# Tuning a minibinder against a Kordiimonas DUF3168 protein

The target is a DUF3168 domain-containing protein from Kordiimonas.

Target sequence: MTSLVAHTLQEVVFAALTSDITLSQRVHGIYDQPITDAAFPYVAMGETSIAPGLVKDRVGARITFEIIVWSNEPSQMEAKELMAIVDNVFVGGELETLAFDLLQIRLQNASVVRQFNEEGSLYRGRMSYTAQVYERVSV

Starting binder: GEELSESDEERLMRLIVRFIATIQLKQLKKALKKPKKGDKKKKKKIYKKIKKALAELLKAASSDSLSDLFKYLKKFFKKVKKLFS

Here is the predicted structure of the unmutated complex.
Amino acid sequence: MTSLVAHTLQEVVFAALTSDITLSQRVHGIYDQPITDAAFPYVAMGETSIAPGLVKDRVGARITFEIIVWSNEPSQMEAKELMAIVDNVFVGGELETLAFDLLQIRLQNASVVRQFNEEGSLYRGRMSYTAQVYERVSV
Amino acid sequence: GEELSESDEERLMRLIVRFIATIQLKQLKKALKKPKKGDKKKKKKIYKKIKKALAELLKAASSDSLSDLFKYLKKFFKKVKKLFS
């Protein structure tokens, strides 16, 4: 039940990533959970969470979802470019409401961490997004 | 906070689906406005497939039951897979 809602959230966020043509052309793969043996560069989803609530008969939720980019280039430029493309999927541009809900999406955290492995440099970019959704007031 | 009822969880599911439909609509509109570098026929086919996938997602978002919601979500995921396979 709660896990069903969380699973659906993960699948729909994953679909948003895979439906972006710019991102899909720039990576070797997009994955709906962490993975260890994908070809670089790639994007994976991290953790998702939902904090539901009620505001006078209206259902709302604060949603958090994590997107991770991986790049094996010698500099962090590719990782940061991929992070900007991901950001354009969720934030920026004109949002059209479906006339019945309120929606805000914000980048809560972003970081790039350099990791070293036997093959050289590896960059892990991590973005945590927060979205707040609420039912519209009906009258 | 107060615990959600079963009907509240259904409403929450609809909100989640509508959240993504809003993002997909934005991306579809962005893709339709981008300058084209390739075959005009190829672009037209991709846009038609995107529109069909979005239509299924919007049907899920407006469904009145969880059964219908999941039915249309499955169709949406199937059509999205065809865009990139």

All structures and outcomes here come from a computational model, and real binding may differ.

## Trial 1: L15M

Problem: Binder L15, in helix 1, rests against target V59, G60, D101, V133 and Y134. What does a flexible methionine do there?

Solution: Predicted binding is weaker, so the starting design remains the current lead. The model cannot place the variant reliably. Branched leucine may fit this largely nonpolar patch better.

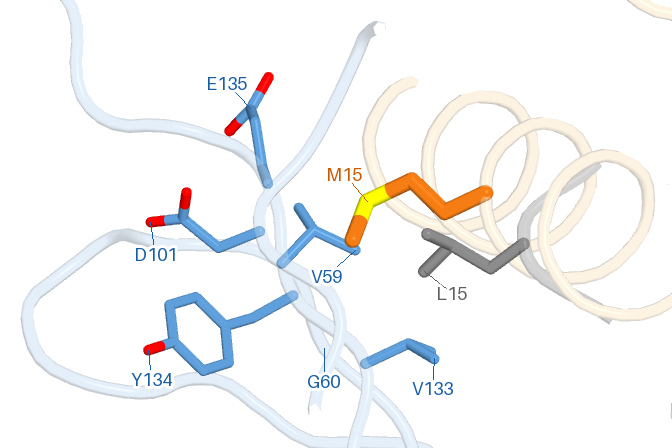
L15M near target V59, G60, V133 and Y134, with the old side chain gray, the new one orange and target residues blue. In every panel, a dashed line is a polar contact in that particular model; only those that persist from model to model count as bonds in the text.

## Trial 2: E9R and F84M

Problem: Binder E9 touches target M1, and F84, in the tail, touches target S19. How do a charge reversal and a lost ring fare?

Solution: The pair is predicted to impair binding and is dropped. The complex becomes uncertain, and either mutation could be responsible.

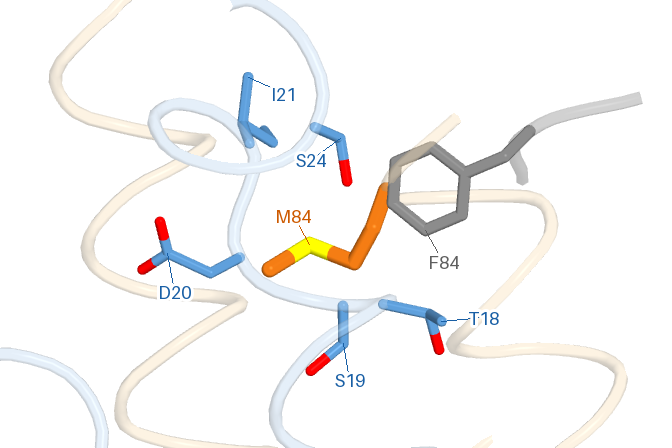
F84M, overlaid on the earlier pose, near target S19 and I21.

## Trial 3: F19L, Q27N and K29R

Problem: In helix 1, F19 sits among target L9, I63, L103, I105, A131 and V133. Q27 hydrogen-bonds to target S19, and K29 forms a salt bridge with target E96. What do three conservative swaps do?

Solution: Predicted binding is about the same, and the lead stays. Leucine keeps only target L103, I105 and V133, asparagine bonds to the target's V89 backbone, and arginine preserves the bridge. Gains and losses may cancel.

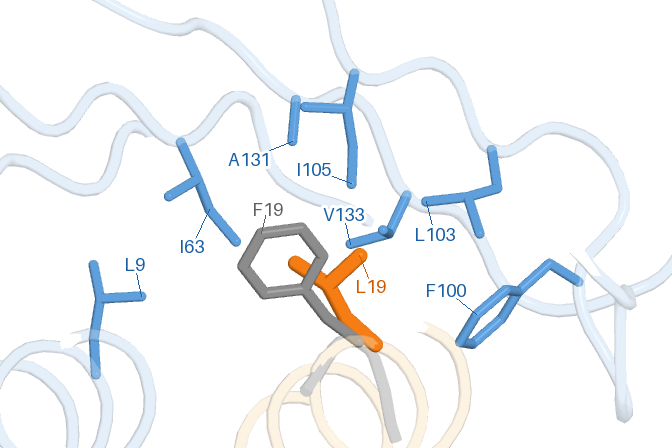
F19L near target L103, I105 and V133.

## Trial 4: I20V, I23V and Q27R

Problem: Binder I20 meets target V12, I23 meets target F90 and I105, and Q27 bonds to target S19. What if both isoleucines shrink and glutamine becomes arginine?

Solution: The set is predicted to weaken binding and is discarded. No dependable complex emerges. Reduced hydrophobic contact is one possible cause, the new charge another.

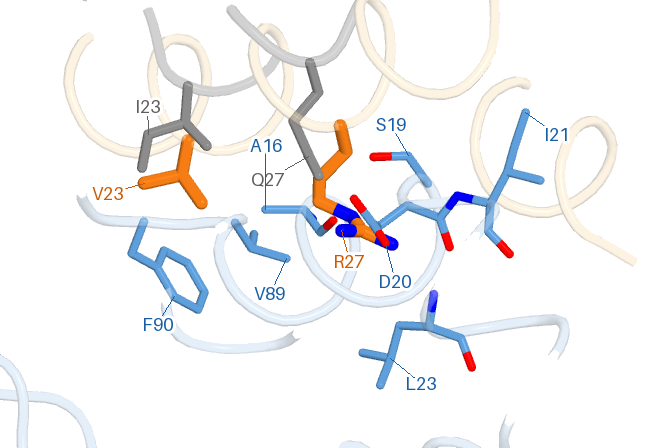
Q27R and I23V, overlaid on the earlier pose, near target S19, V89 and F90.

## Trial 5: M13I

Problem: Binder M13 lies against target L4, V5 and T8. How does isoleucine compare?

Solution: Predicted binding is much stronger, making this the current lead. I13 touches target M1 and V5, while binder F19 and T22 gain target F100. The stiffer, branched side chain may seat helix 1 better, though the contacts hardly explain so large a gain.

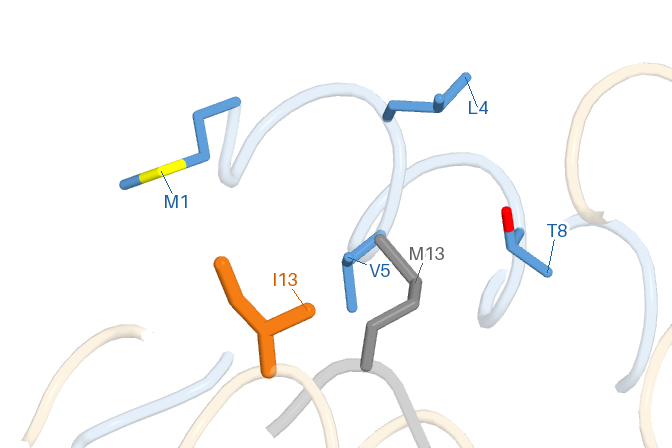
M13I near target M1, L4, V5 and T8.

## Trial 6: L69F

Problem: Binder L69, in helix 3, has no lasting contact with the target. What happens with phenylalanine?

Solution: L69F is predicted to impair binding severely and is rejected. The binder's placement becomes uncertain, perhaps because the ring crowds its own helices.

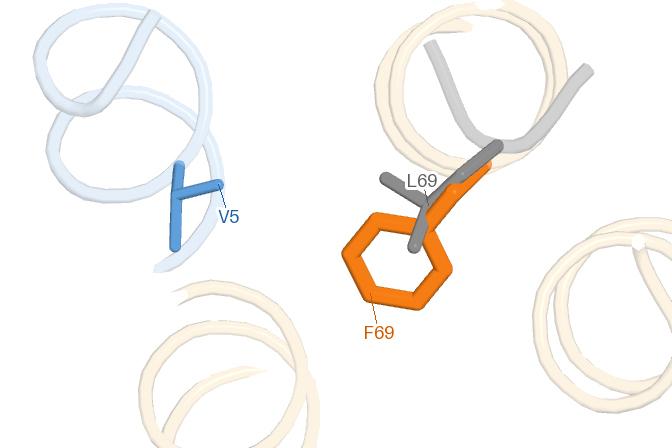
L69F, overlaid on the earlier pose, near target V5.

## Trial 7: F19Y, L25K and K26R

Problem: Binder F19 occupies its hydrophobic pocket, L25 touches target E96, and K26 bonds to the target's G92 backbone. What do a hydroxyl and two basic replacements bring?

Solution: Predicted binding is weaker, so none is kept. The binder moves, Y19 touches only target L103 and I105, and K25 loses contact, although R26 keeps the bond. The pocket may disfavor a hydroxyl, but that change is not isolated.

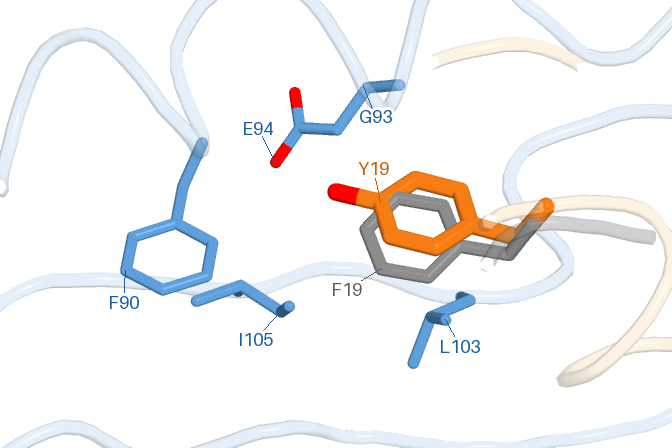
F19Y, with the old binder overlaid on the new pose, near target L103 and I105.

## Trial 8: E9K and R18E

Problem: Binder E9 grazes target M1, and R18 leans on target F100. What if both charges flip?

Solution: This is predicted to weaken binding, and the lead holds. K9 makes no stable contact, while E18 still touches target F100. The target's many acidic residues might repel glutamate, but the contacts give no clear explanation.

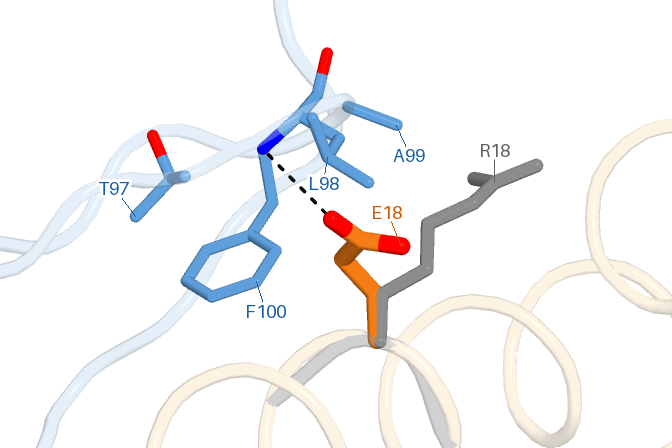
R18E near target A99 and F100.

## Trial 9: T22A, K29R and F77K

Problem: Binder T22 touches target L95 and F100 and bonds to the target's E96 backbone, while K29 pairs with that glutamate's side chain. F77, in helix 3, covers target L4, H7, T8 and E11. How do these replacements fare?

Solution: Together they are predicted to improve binding and join the current lead. A22 keeps the nonpolar contacts, R29 keeps the salt bridge, and K77 hydrogen-bonds to target H7 beside E11. Alanine favors helices and lysine suits an acidic neighbor, so either may help.

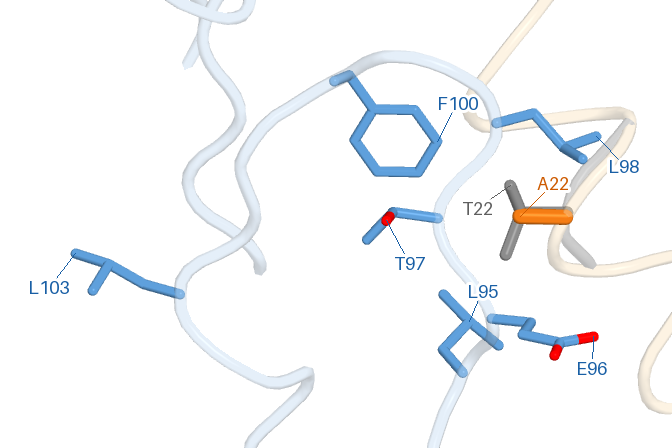
T22A near target L95, E96 and F100.

## Trial 10: F19I and K42Q

Problem: Binder F19 reaches target L9, I63, F100, I105 and nearby residues, while K42, in helix 2, brushes target I21 and Q25. What do isoleucine and glutamine do?

Solution: Predicted binding is far weaker, and both are dropped. The binder slides, I19 touches only target L103 and V133, and Q42 disengages. Since similarly sized leucine was tolerated in trial 3, shape or the accompanying mutations may matter more than size.

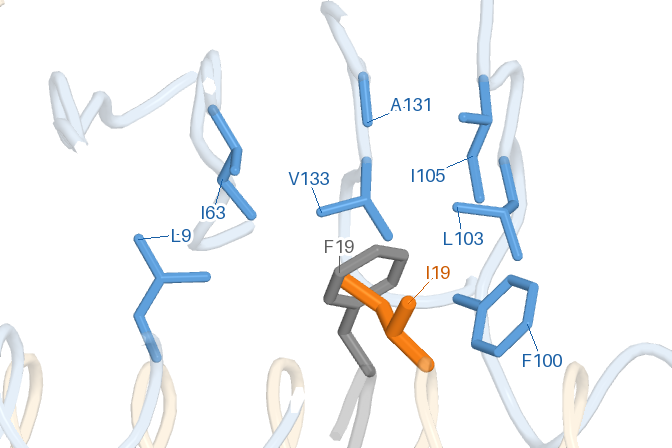
F19I near target L103, I105 and V133.

## Trial 11: R11Y

Problem: Binder R11 lies against target V59 and forms a salt bridge with target E135. What does tyrosine do in its place?

Solution: It is predicted to weaken binding sharply and is not kept. The model finds no convincing arrangement. Tyrosine cannot form the salt bridge, which probably anchors this end of helix 1.

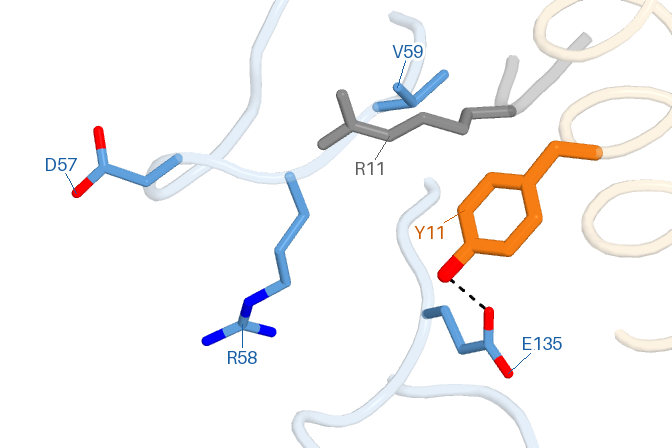
R11Y near target D57, V59 and E135.

## Trial 12: I46F, F70Y and L73A

Problem: Binder I46, in helix 2, touches target S19 and I21, while F70 and L73, in helix 3, touch target L4. What follows from reshaping all three?

Solution: The trio is predicted to impair binding greatly, leaving the lead unchanged. With no trustworthy complex, disturbed packing around target L4 or within the binder is only a guess.

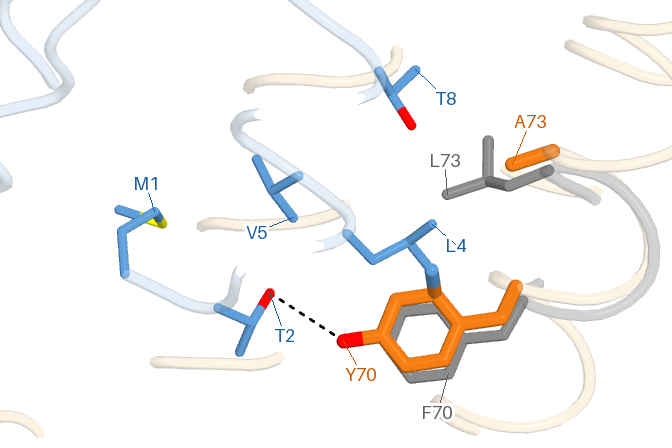
F70Y and L73A near target L4, V5 and T8.

## Trial 13: I46H

Problem: Binder I46 meets target S19 and I21. How does histidine alone fare?

Solution: Predicted binding is weaker, so isoleucine stays. H46 retains only target I21, and binder D39 loses its hydrogen bond to target Q25. A polar ring is probably a poorer partner for the target's isoleucine.

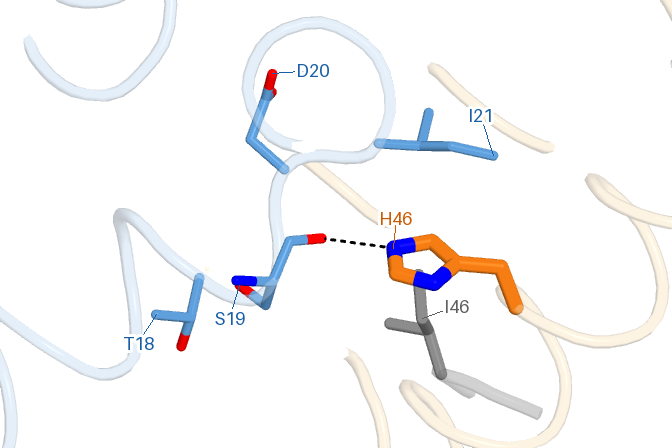
I46H near target S19 and I21.

## Trial 14: L83K

Problem: Binder L83, ending helix 3, skims target A15 and T18. What does a charge do here?

Solution: L83K is predicted to impair binding and is set aside. Lysine finds no partner, the binder repositions, and its L15 loses target G60 and F100. Leucine may help support the overall arrangement.

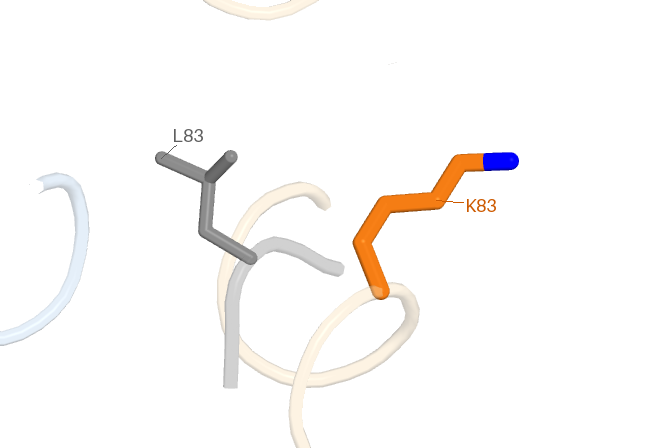
L83K, with the old binder overlaid on the new pose and no target residue close enough to draw.

## Trial 15: A21I and V80A

Problem: Binder A21 lightly touches target L98, and V80 contacts target E11. What if one grows and the other shrinks?

Solution: Predicted binding hardly changes, and neither is adopted. I21 settles against target L98 while A80 loses contact, possibly an even trade.

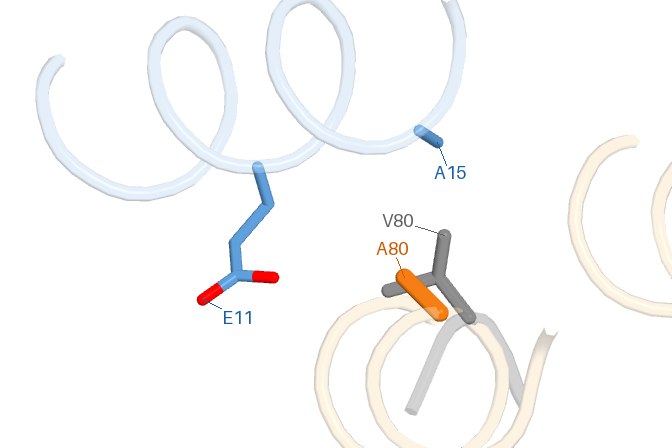
V80A near target E11 and A15.

## Trial 16: G1I

Problem: Binder G1 only brushes target P52. What does a hydrophobic side chain do at this terminus?

Solution: Predicted binding is essentially unchanged, so the lead stands. Isoleucine forms no lasting contact, probably because the terminus is mobile.

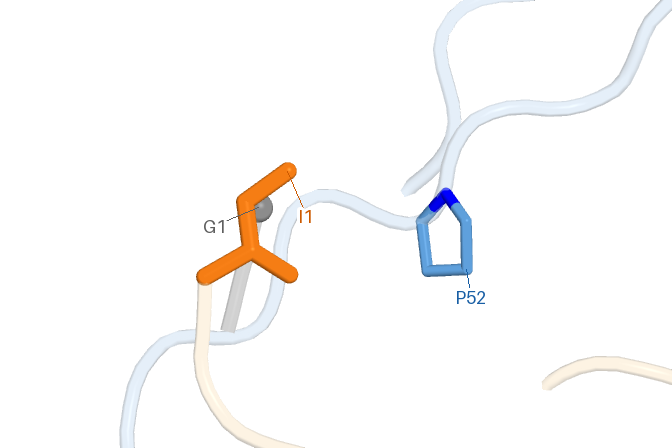
G1I near target P52.

## Trial 17: I20F and Q27N

Problem: Binder I20 contacts target T8, L9 and V12, and Q27 touches target A16. How do a larger ring and a shorter amide fare?

Solution: The pair is predicted to strengthen binding and enters the current lead. The binder resettles, with F20 against target L9, V12, V13 and F90, and N27 bonded to the target's V89 backbone. The ring plausibly fills this hydrophobic hollow better, though neither mutation is tested alone.

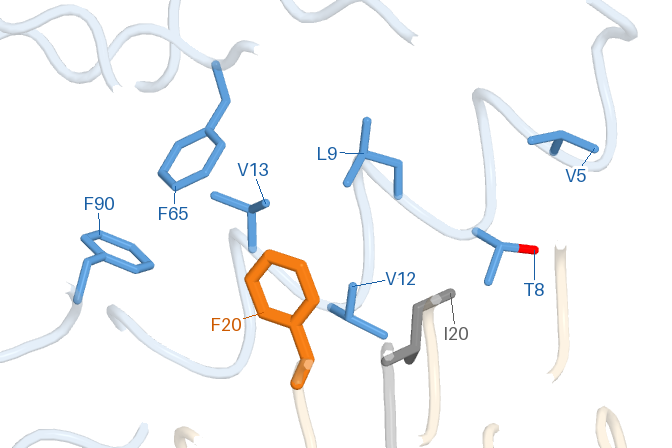
I20F near target L9, V12, V13 and F90.

## Trial 18: K26R and L73V

Problem: Binder K26 bonds to the backbone of target N88, V89 and G92, while L73 grazes target T8, E11 and V12. What do arginine and valine change?

Solution: Predicted binding is weaker, and both are discarded. R26 bonds to the backbone of target V89, F90, G92 and G93, and V73 touches target E11, but binder K30 loses its bond to target N88. Arginine may crowd this site, or valine may destabilize helix 3.

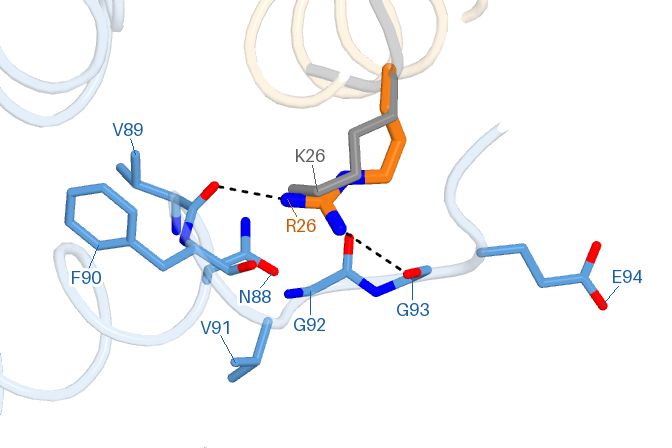
K26R near target V89, F90, G92 and G93.

## What the predictions favor

The best design comes from trial 17 and carries M13I, I20F, T22A, Q27N, K29R and F77K. Its predicted binding is much stronger than the starting design's.

Final binder: GEELSESDEERLIRLIVRFFAAIQLKNLRKALKKPKKGDKKKKKKIYKKIKKALAELLKAASSDSLSDLFKYLKKFKKKVKKLFS

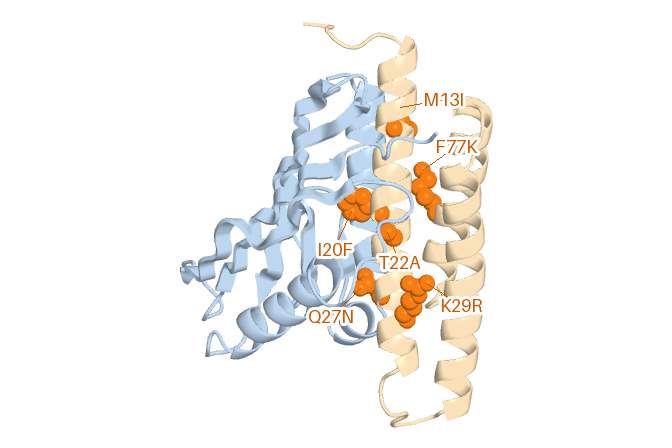
The final complex, with the target pale blue, the binder pale orange and mutated side chains as orange spheres.

Binder helix 1 carries most of the modelled interface. The predictions favor branched hydrophobic residues at 13, beside target V5, and at 15, beside target V133. They favor phenylalanine at 19, near target I105, and at 20, near target V12 and F90, with a small alanine accepted at 22.

Around this nonpolar center, the preferred design pairs binder R11, R29 and K77 with target E135, E96 and E11, respectively. Binder K26, N27 and K30 hydrogen-bond to the target backbone between N88 and G92.

The predictions argue against losing the arginine at 11, using methionine at 15, adding a ring at 69, or putting polar residues at 46 or 83. Tyrosine or isoleucine at 19 and arginine at 26 also look risky, although each appears only alongside other mutations.